# Tuning a minibinder against a YCII-related domain

The target was a YCII-related domain-containing protein from Actinomycetes: MYFVATGTITHPDEIGPHMPEEIRVLDELREQGVVKEVFRLAVGSGVINILEAGSLEEARAHLGRLPFVALGFMNFEYAEVARLQPSRDR

The starting design was an 88-residue minibinder: MVLKKYKLTDGSPVYEIKENEEAEEARWVLITKKEVDVFPDIEEGIPIRIRRSEPESTEDVAERVREALEEVGAPEEAIEEIVEEILR

Folding the sequences together gives this model.
Amino acid sequence: MYFVATGTITHPDEIGPHMPEEIRVLDELREQGVVKEVFRLAVGSGVINILEAGSLEEARAHLGRLPFVALGFMNFEYAEVARLQPSRDR
Amino acid sequence: MVLKKYKLTDGSPVYEIKENEEAEEARWVLITKKEVDVFPDIEEGIPIRIRRSEPESTEDVAERVREALEEVGAPEEAIEEIVEEILR
Repeated sequence: MYFVATGTITHPDEIGPHMPEEIRVLDELREQGVVKEVFRLAVGSGVINILEAGSLEEARAHLGRLPFVALGFMNFEYAEVARLQPSRDR
Repeated sequence: MVLKKYKLTDGSPVYEIKENEEAEEARWVLITKKEVDVFPDIEEGIPIRIRRSEPESTEDVAERVREALEEVGAPEEAIEEIVEEILR
């Protein structure tokens, strides 16, 4: 199952010292195949994660390991998504 | 040089290294049981990562971390403090 997780940073003044650990945990989630892509908003404050997990509960549990989420500095909203098949030229 | 030390909830040290109080940019170092991550630019999110794996001694890890900190141009005073932390 695929999910789009949209993250909002709620405590931007408190995240600085936690950035190294956030990146470390995010890299673990990439290595596990859970986090497929990460985007930072080009304008504004936020992130978008593309996830693969067995359920919404699993997806929430995985991202809950991120320091920003665990410490209450960031919240994610989730949408389950599916890939659109490429159109066929016929 | 400005060197600040933070501790994460699990006790892991994090260092912020700035040229001076007015500097906007900093180098960051995270020290965990499994690795030491040296970030020349935290916004790029690409550390020099030194794994703390079983055949390597703490002294070998400390030497590699020193080399990484020298590569990113960290001041010697900051390097000495961080290396001392690893050797503890």

The binder laid its β-sheet against a helical stretch of the target running from Gly16 to Asp27. Binder Tyr6, Trp28, Leu30, Phe39 and Ile42 covered a largely nonpolar patch formed by target Gly16, Pro17, Met19, Pro20 and Ile23. Charged residues bordered this patch. Binder Leu8 rested on target Glu21 and binder Glu35 on target Arg24, while binder Arg49 and Arg51 made salt bridges to target Asp27 and Glu31.

All structures and effects on binding here came from computer predictions, with nothing measured. A script chose the mutations, always in the binder, and each variant was built from and compared with the best design up to that point, called the parent sequence.

## Leu8Met/Glu35Arg/Arg51Tyr

Scoring placed Leu8Met/Glu35Arg/Arg51Tyr far below the parent sequence, with no reliable binding pose. Leu8, on the first strand, had lain against target Glu21. Arg35 put a positive charge where glutamate had met target Arg24, and Tyr51 could not form a salt bridge to target Glu31. Either charge change could have hurt.

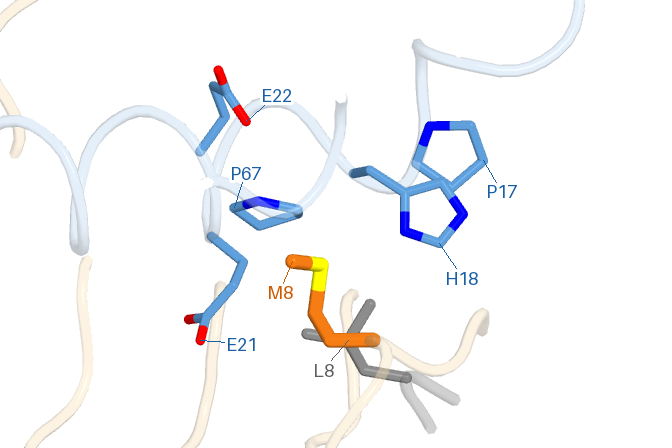
Leu8Met near target Pro17, His18 and Glu21, overlaid on the parent pose, with the old side chain gray, the new one orange and target residues blue. Dashes in these pictures mark polar contacts in a single prediction; a bond that most other predictions lack is treated as absent in the text.

## Phe39Pro/Arg49Leu

Phe39Pro/Arg49Leu probably left the binder holding the target far less tightly, and no convincing complex emerged. Phe39 had covered target Pro20 and Ile23 from the fourth strand. Proline offers less surface and lacks the backbone NH that strands use for pairing, while Leu49 gave up the charge that had matched target Asp27.

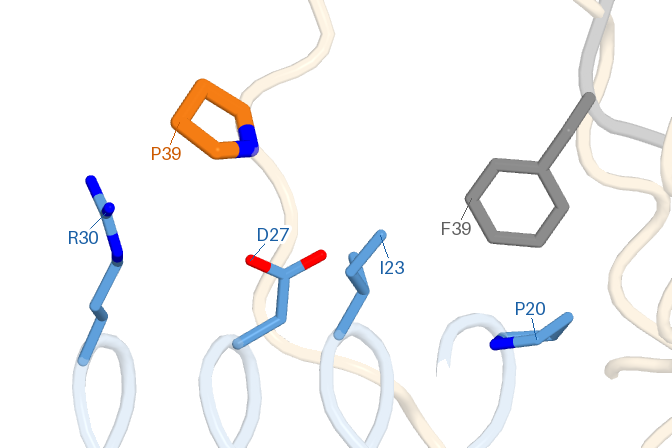
Phe39Pro on the parent pose, beside target Pro20, Ile23 and Asp27.

## Tyr6Phe/Phe39Leu

Tyr6Phe/Phe39Leu gave a severely compromised predicted affinity and an uncertain pose. Both mutations were conservative: one removed a hydroxyl from the ring lying on target Pro17, and the other shrank the side chain over target Pro20 and Ile23. At least one of these aromatic positions seemed to need more than general hydrophobicity.

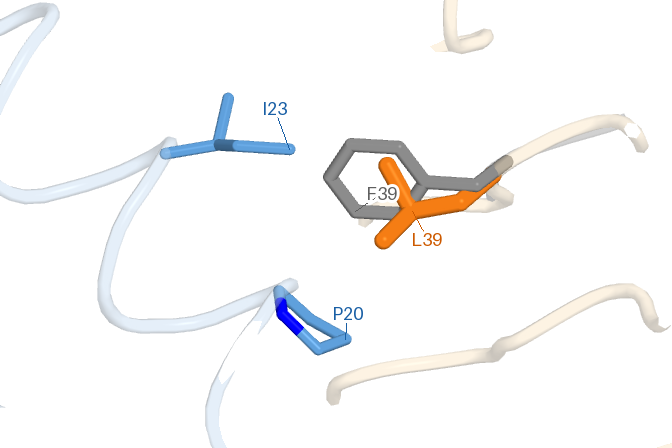
Phe39Leu overlaid on the parent pose next to target Pro20 and Ile23.

## Tyr6His/Gly45Val

Tyr6His/Gly45Val scored far beneath the parent sequence and could not be placed reliably on the target. Histidine offered target Pro17 a smaller, more polar ring. Gly45 had only grazed target Ile23, but loop glycines often adopt backbone angles that valine tolerates poorly, so the loop's shape may have suffered too.

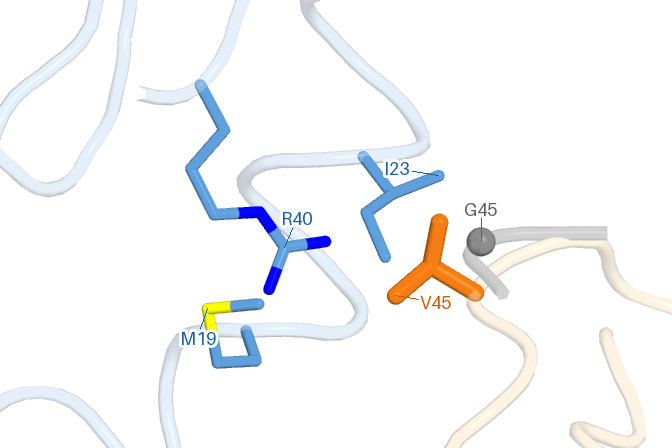
Gly45Val on the parent pose, with target Met19, Ile23 and Arg40.

## Leu8Met/Ile42Leu

With Leu8Met/Ile42Leu, the binder was expected to bind much more weakly, and its position was unresolved. Ile42 had reached from a loop to target Met19, Pro20 and Ile23. Leucine has the same volume but branches differently, which might spoil that fit. The longer methionine beside target Glu21 was an equally possible cause.

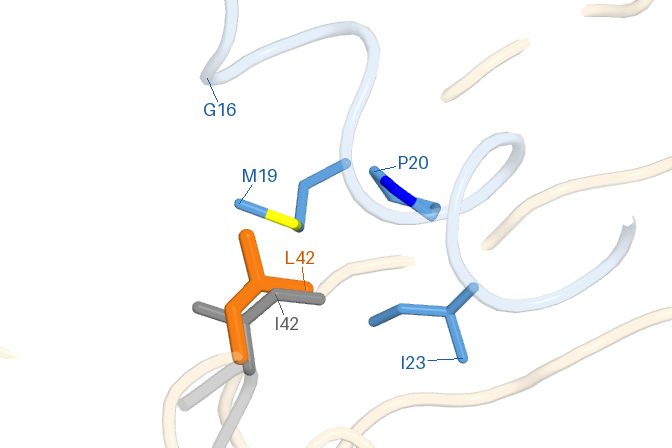
Ile42Leu with target Gly16, Met19, Pro20 and Ile23.

## Glu35Val/Ile42Leu/Arg51Asp

Introducing Glu35Val/Ile42Leu/Arg51Asp sharply lowered the computed affinity and left no dependable pose. Leucine again replaced the isoleucine on the nonpolar patch. Val35 removed a negative charge beside target Arg24, and Asp51 placed one near target Glu31, potentially turning attraction into repulsion.

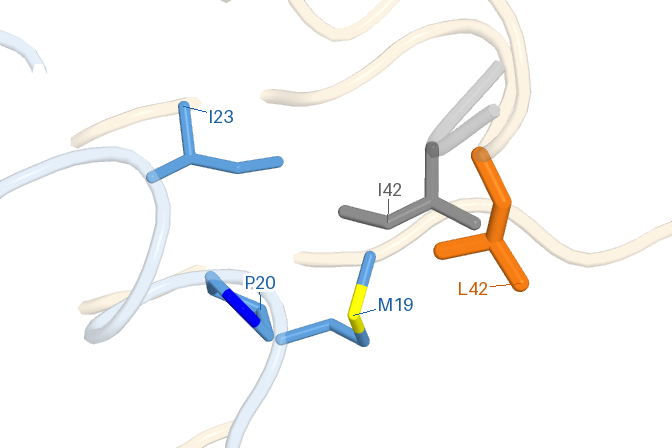
Ile42Leu laid onto the parent pose by target Met19, Pro20 and Ile23.

## Leu8Phe/Asp37Glu

Leu8Phe/Asp37Glu ranked far below the parent sequence, without a trustworthy model of the complex. Asp37, on the fourth strand, had only brushed target Arg24, and glutamate kept its charge while extending its reach. Phenylalanine brought a rigid ring to position 8, perhaps too much bulk against target Glu21.

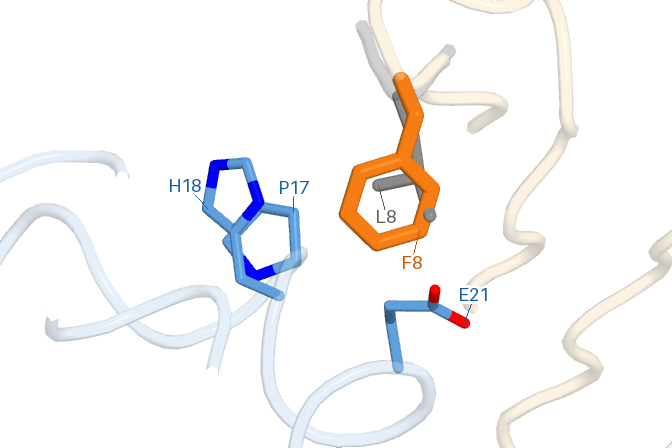
Leu8Phe on the parent pose, near target Pro17, His18 and Glu21.

## Tyr6Asp/Glu35Met

Tyr6Asp/Glu35Met likely loosened binding a great deal, and the binder found no clear placement. Aromatic faces stack well on proline rings, and a short, charged aspartate could offer target Pro17 nothing similar. Methionine kept a long side chain at position 35 but had no charge to complement target Arg24.

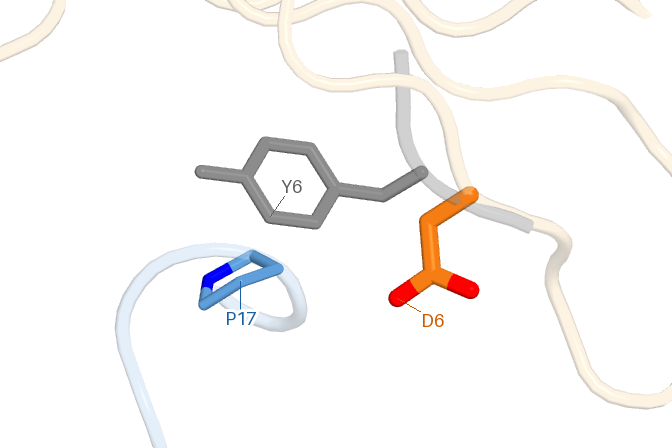
Tyr6Asp overlaid on the parent pose beside target Pro17.

## Leu30Asp/Ile42Arg

Predicted affinity fell steeply with Leu30Asp/Ile42Arg, as did confidence in the pose. Leu30, on the third strand, had contacted target Pro20, Glu21 and Arg24, while Ile42 had covered target Met19, Pro20 and Ile23. Both positions now carried charges, which are costly to shield from water against a nonpolar surface.

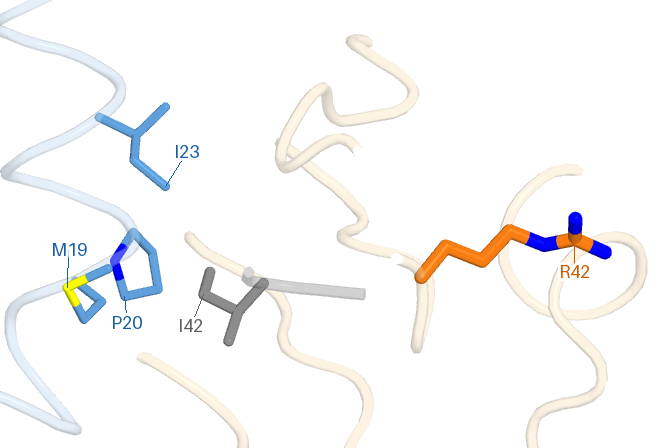
Ile42Arg on the parent pose, facing target Met19, Pro20 and Ile23.

## Leu8Arg/Asp37Asn/Arg51Ile

Scoring put Leu8Arg/Asp37Asn/Arg51Ile a long way behind the parent sequence, with no credible pose. Arginine could in principle pair with target Glu21, but it also added length at position 8. The other two mutations removed complementary charges, one near target Arg24 and one that had paired with target Glu31.

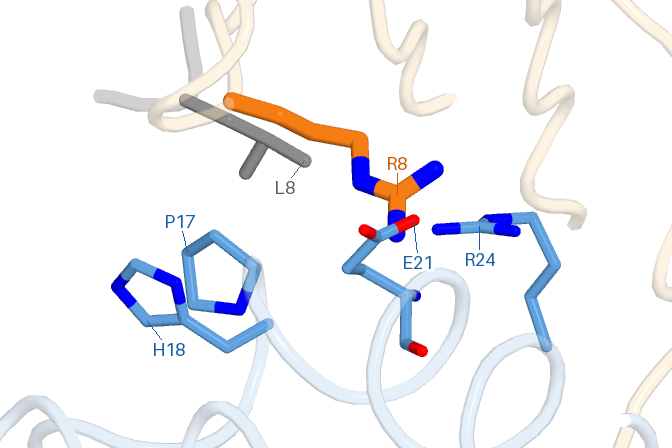
Leu8Arg laid onto the parent pose among target Pro17, His18, Glu21 and Arg24.

## Phe39Ile/Arg49Gln

Phe39Ile/Arg49Gln was predicted to weaken binding greatly and yielded no settled complex. Isoleucine suits a strand, but lacks the broad ring that had spanned target Pro20 and Ile23. Glutamine can form hydrogen bonds, but could not preserve the salt bridge to target Asp27.

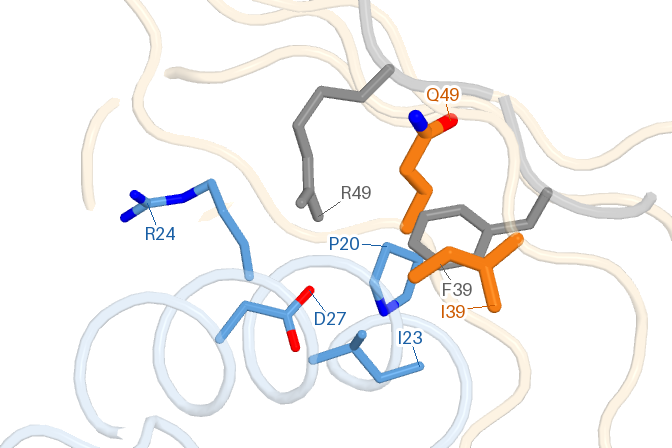
Phe39Ile/Arg49Gln on the parent pose, with target Pro20, Ile23, Arg24 and Asp27.

## Phe39Lys/Glu43Asn

Phe39Lys/Glu43Asn came with a large loss of modelled affinity and an unreliable pose. Lysine put a flexible, charged side chain over target Pro20 and Ile23. Asn43 neutralized a loop residue that had made only glancing contact with target Arg40. Losing the ring seemed the likelier cause, though it was not tested alone.

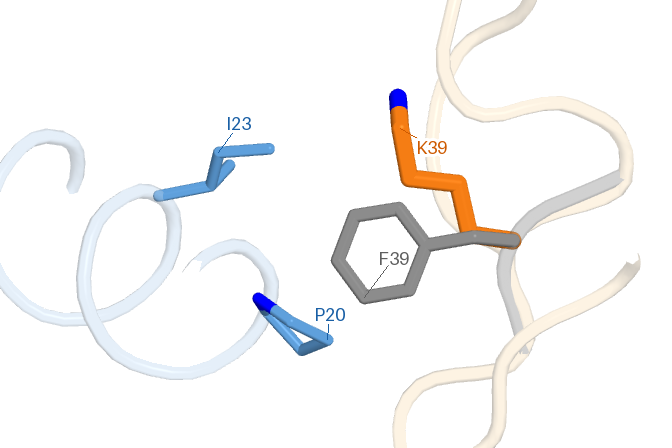
Phe39Lys overlaid on the parent pose near target Pro20 and Ile23.

## Lys5Arg/Thr9Val

Lys5Arg/Thr9Val scored above the parent sequence and took its place. Neither lysine nor arginine at position 5, on the first strand, contacted the target consistently. In the following loop, threonine and valine both just grazed target Leu71. Swapping a hydroxyl for a methyl might suit that nonpolar neighbor, but the contacts did not explain the gain.

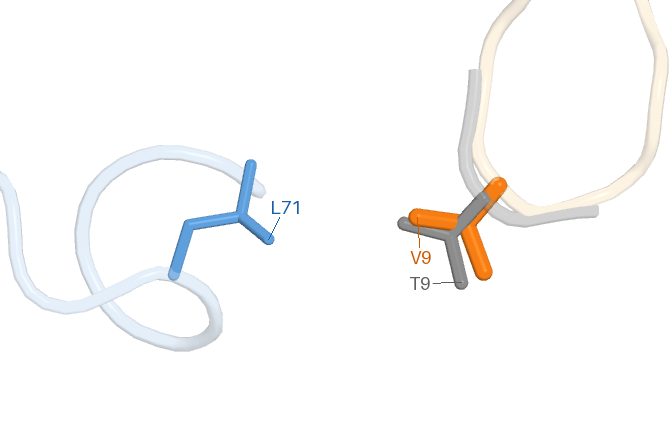
Thr9Val beside target Leu71.

## Leu8Ala/Pro55Phe

Leu8Ala/Pro55Phe probably left the binder gripping the target more tightly, and both mutations were carried forward. Ala8 still rested on target Glu21. Its neighbor Val9 gained a backbone hydrogen bond to that glutamate and now pressed against both it and target Pro67, although binder Glu35 eased away from target Arg24.

A smaller residue at position 8 may have let the loop settle closer, which would fit the poor results of variants carrying methionine, phenylalanine or arginine there. Position 55 had no lasting target contact before or after, but an indirect contribution remained possible.

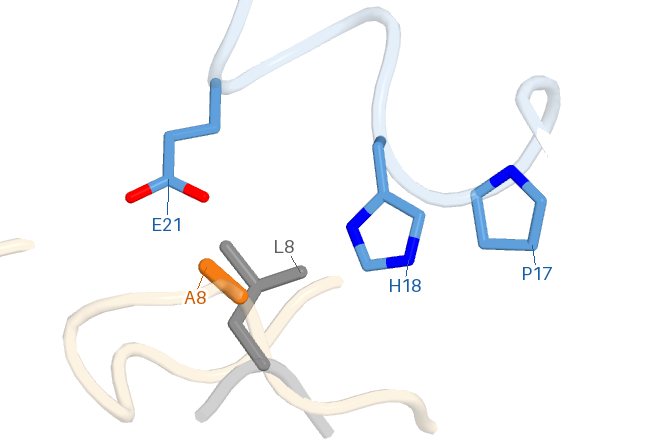
Leu8Ala with target Pro17, His18 and Glu21.

## Tyr6Gln/Val14Trp

Added to the new parent sequence, Tyr6Gln/Val14Trp cut the predicted affinity drastically and left the pose in doubt. Glutamine removed the ring from target Pro17. Val14, on the second strand, was already touching target Pro20, so the much larger tryptophan may have had no room.

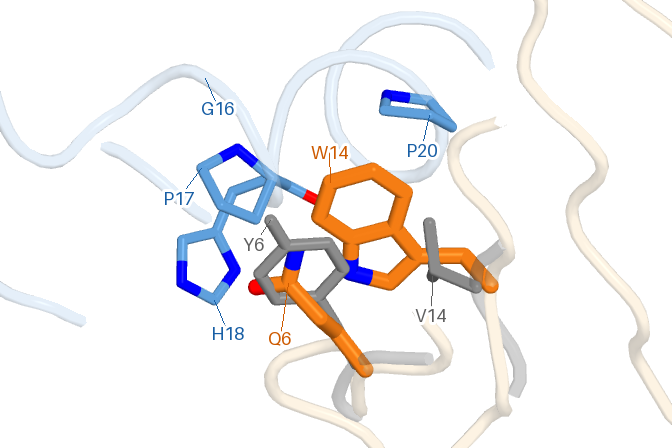
Tyr6Gln/Val14Trp on the parent pose, near target Gly16, Pro17, His18 and Pro20.

## Val9Asn/Asp37Gln

Val9Asn/Asp37Gln landed far below the parent sequence in the predictions, with no well-defined complex. Val9 had nestled against target Glu21, Pro67 and Leu71. Asparagine could in principle keep the backbone hydrogen bond, but its polar amide was probably a poor match for the proline and leucine. Gln37 also removed a negative charge near target Arg24.

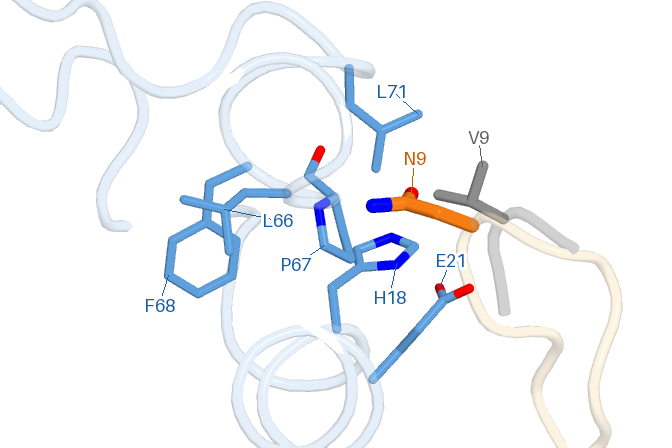
Val9Asn laid onto the parent pose by target Glu21, Pro67 and Leu71.

## Val9Tyr/Glu35Asp/Glu56Val

Val9Tyr/Glu35Asp/Glu56Val was expected to tighten binding, and it became the parent sequence. Tyr9 kept the backbone hydrogen bond to target Glu21 and the contact with target Leu71, while trading packing on target Glu21 and Pro67 for target Ala70. Binder Asp10 now lay against target Glu21. Position 56, in a loop, had no regular target contact with either residue.

Where Glu35 had only skimmed target Arg24, the shorter Asp35 packed against it and formed a salt bridge. Binder Asp37 also paired with that arginine, and binder Thr32 came to rest on it. Two salt bridges disappeared, from binder Asp10 to target Arg24 and from binder Arg49 to target Asp27. The new contacts plausibly outweighed these losses, but no single mutation could be credited.

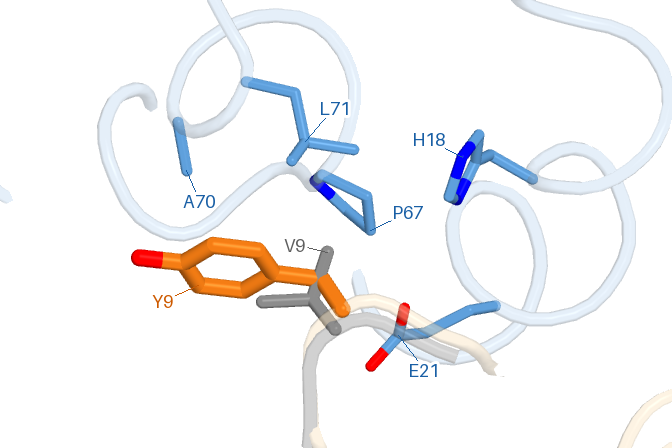
Val9Tyr among target Glu21, Pro67, Ala70 and Leu71.

## Ala8Gly/Lys34Leu

Ala8Gly/Lys34Leu gave a much poorer computed affinity, although the complex could still be modelled. Gly8 hardly reached target Glu21, and binder Asp10 lost its packing there too. Loop position 34 touched target Arg24 only lightly as either lysine or leucine. This suggested that alanine's methyl mattered, whether through direct contact or by keeping the strand less flexible.

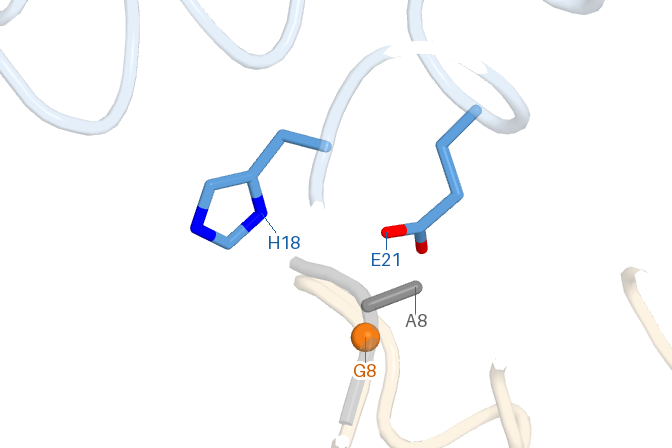
Ala8Gly beside target His18 and Glu21.

## Tyr6Arg/Ile42Val

Scoring placed Tyr6Arg/Ile42Val far under the parent sequence. Arg6 still lay on target Pro17, though without an aromatic ring. Val42, one carbon smaller than isoleucine, kept target Met19 and Pro20 but no longer reached target Ile23. Binder Leu30 also lost its packing on target Glu21. Thinner coverage of the helix may explain the drop.

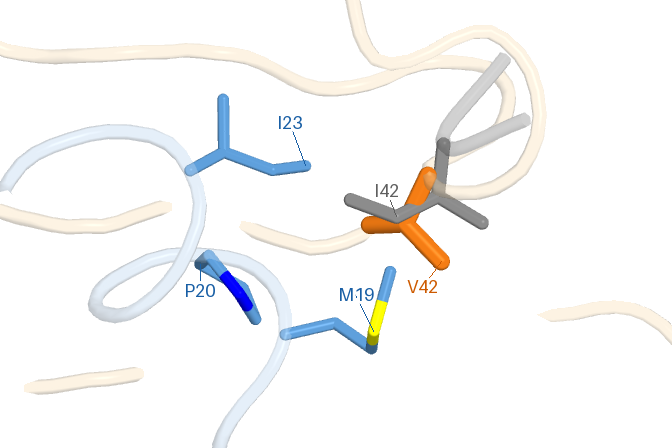
Ile42Val with target Met19, Pro20 and Ile23.

## What this target wants from a binder

The best design was the Val9Tyr/Glu35Asp/Glu56Val variant, which ranked far above the start and had a confidently predicted interface. Its full set of changes was Lys5Arg/Leu8Ala/Thr9Tyr/Glu35Asp/Pro55Phe/Glu56Val.

Final sequence: MVLKRYKAYDGSPVYEIKENEEAEEARWVLITKKDVDVFPDIEEGIPIRIRRSEFVSTEDVAERVREALEEVGAPEEAIEEIVEEILR

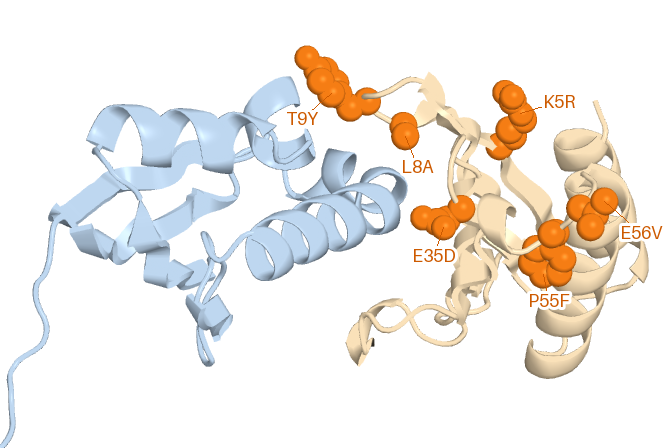
The whole final complex, with the target pale blue, the binder pale orange and side chains that differ from the start as orange spheres.

The predictions favored keeping the binder's original cover over the target helix: Tyr6 on Pro17, Trp28 on Gly16, Pro17 and Pro20, Leu30 on Pro20, Glu21 and Arg24, Phe39 on Pro20 and Ile23, and Ile42 on Met19, Pro20 and Ile23. Trp28 was never varied. Every variant that altered one of the other four fared much worse, even with conservative swaps, although each carried additional mutations.

Near target Glu21, the predictions favored a small side chain at binder position 8, with alanine in the best design and both glycine and bulky residues appearing only in poorer variants. Position 9 seemed to suit a hydrophobic or aromatic residue that could reach target Leu71 while its backbone bonded to target Glu21.

Around the edge, the preferred arrangement had short acidic side chains at binder positions 35 and 37 paired with target Arg24, and binder Glu43 paired with target Arg40. The starting salt bridges from binder Arg49 and Arg51 were absent from the final interface, so they looked less central. Two like-charge pairs remained, binder Asp10 near target Glu21 and binder Arg49 near target Arg24.

Overall, the predictions favored avoiding charged or smaller replacements over the nonpolar patch, extra bulk at binder position 8, and any loss of the aspartates facing target Arg24.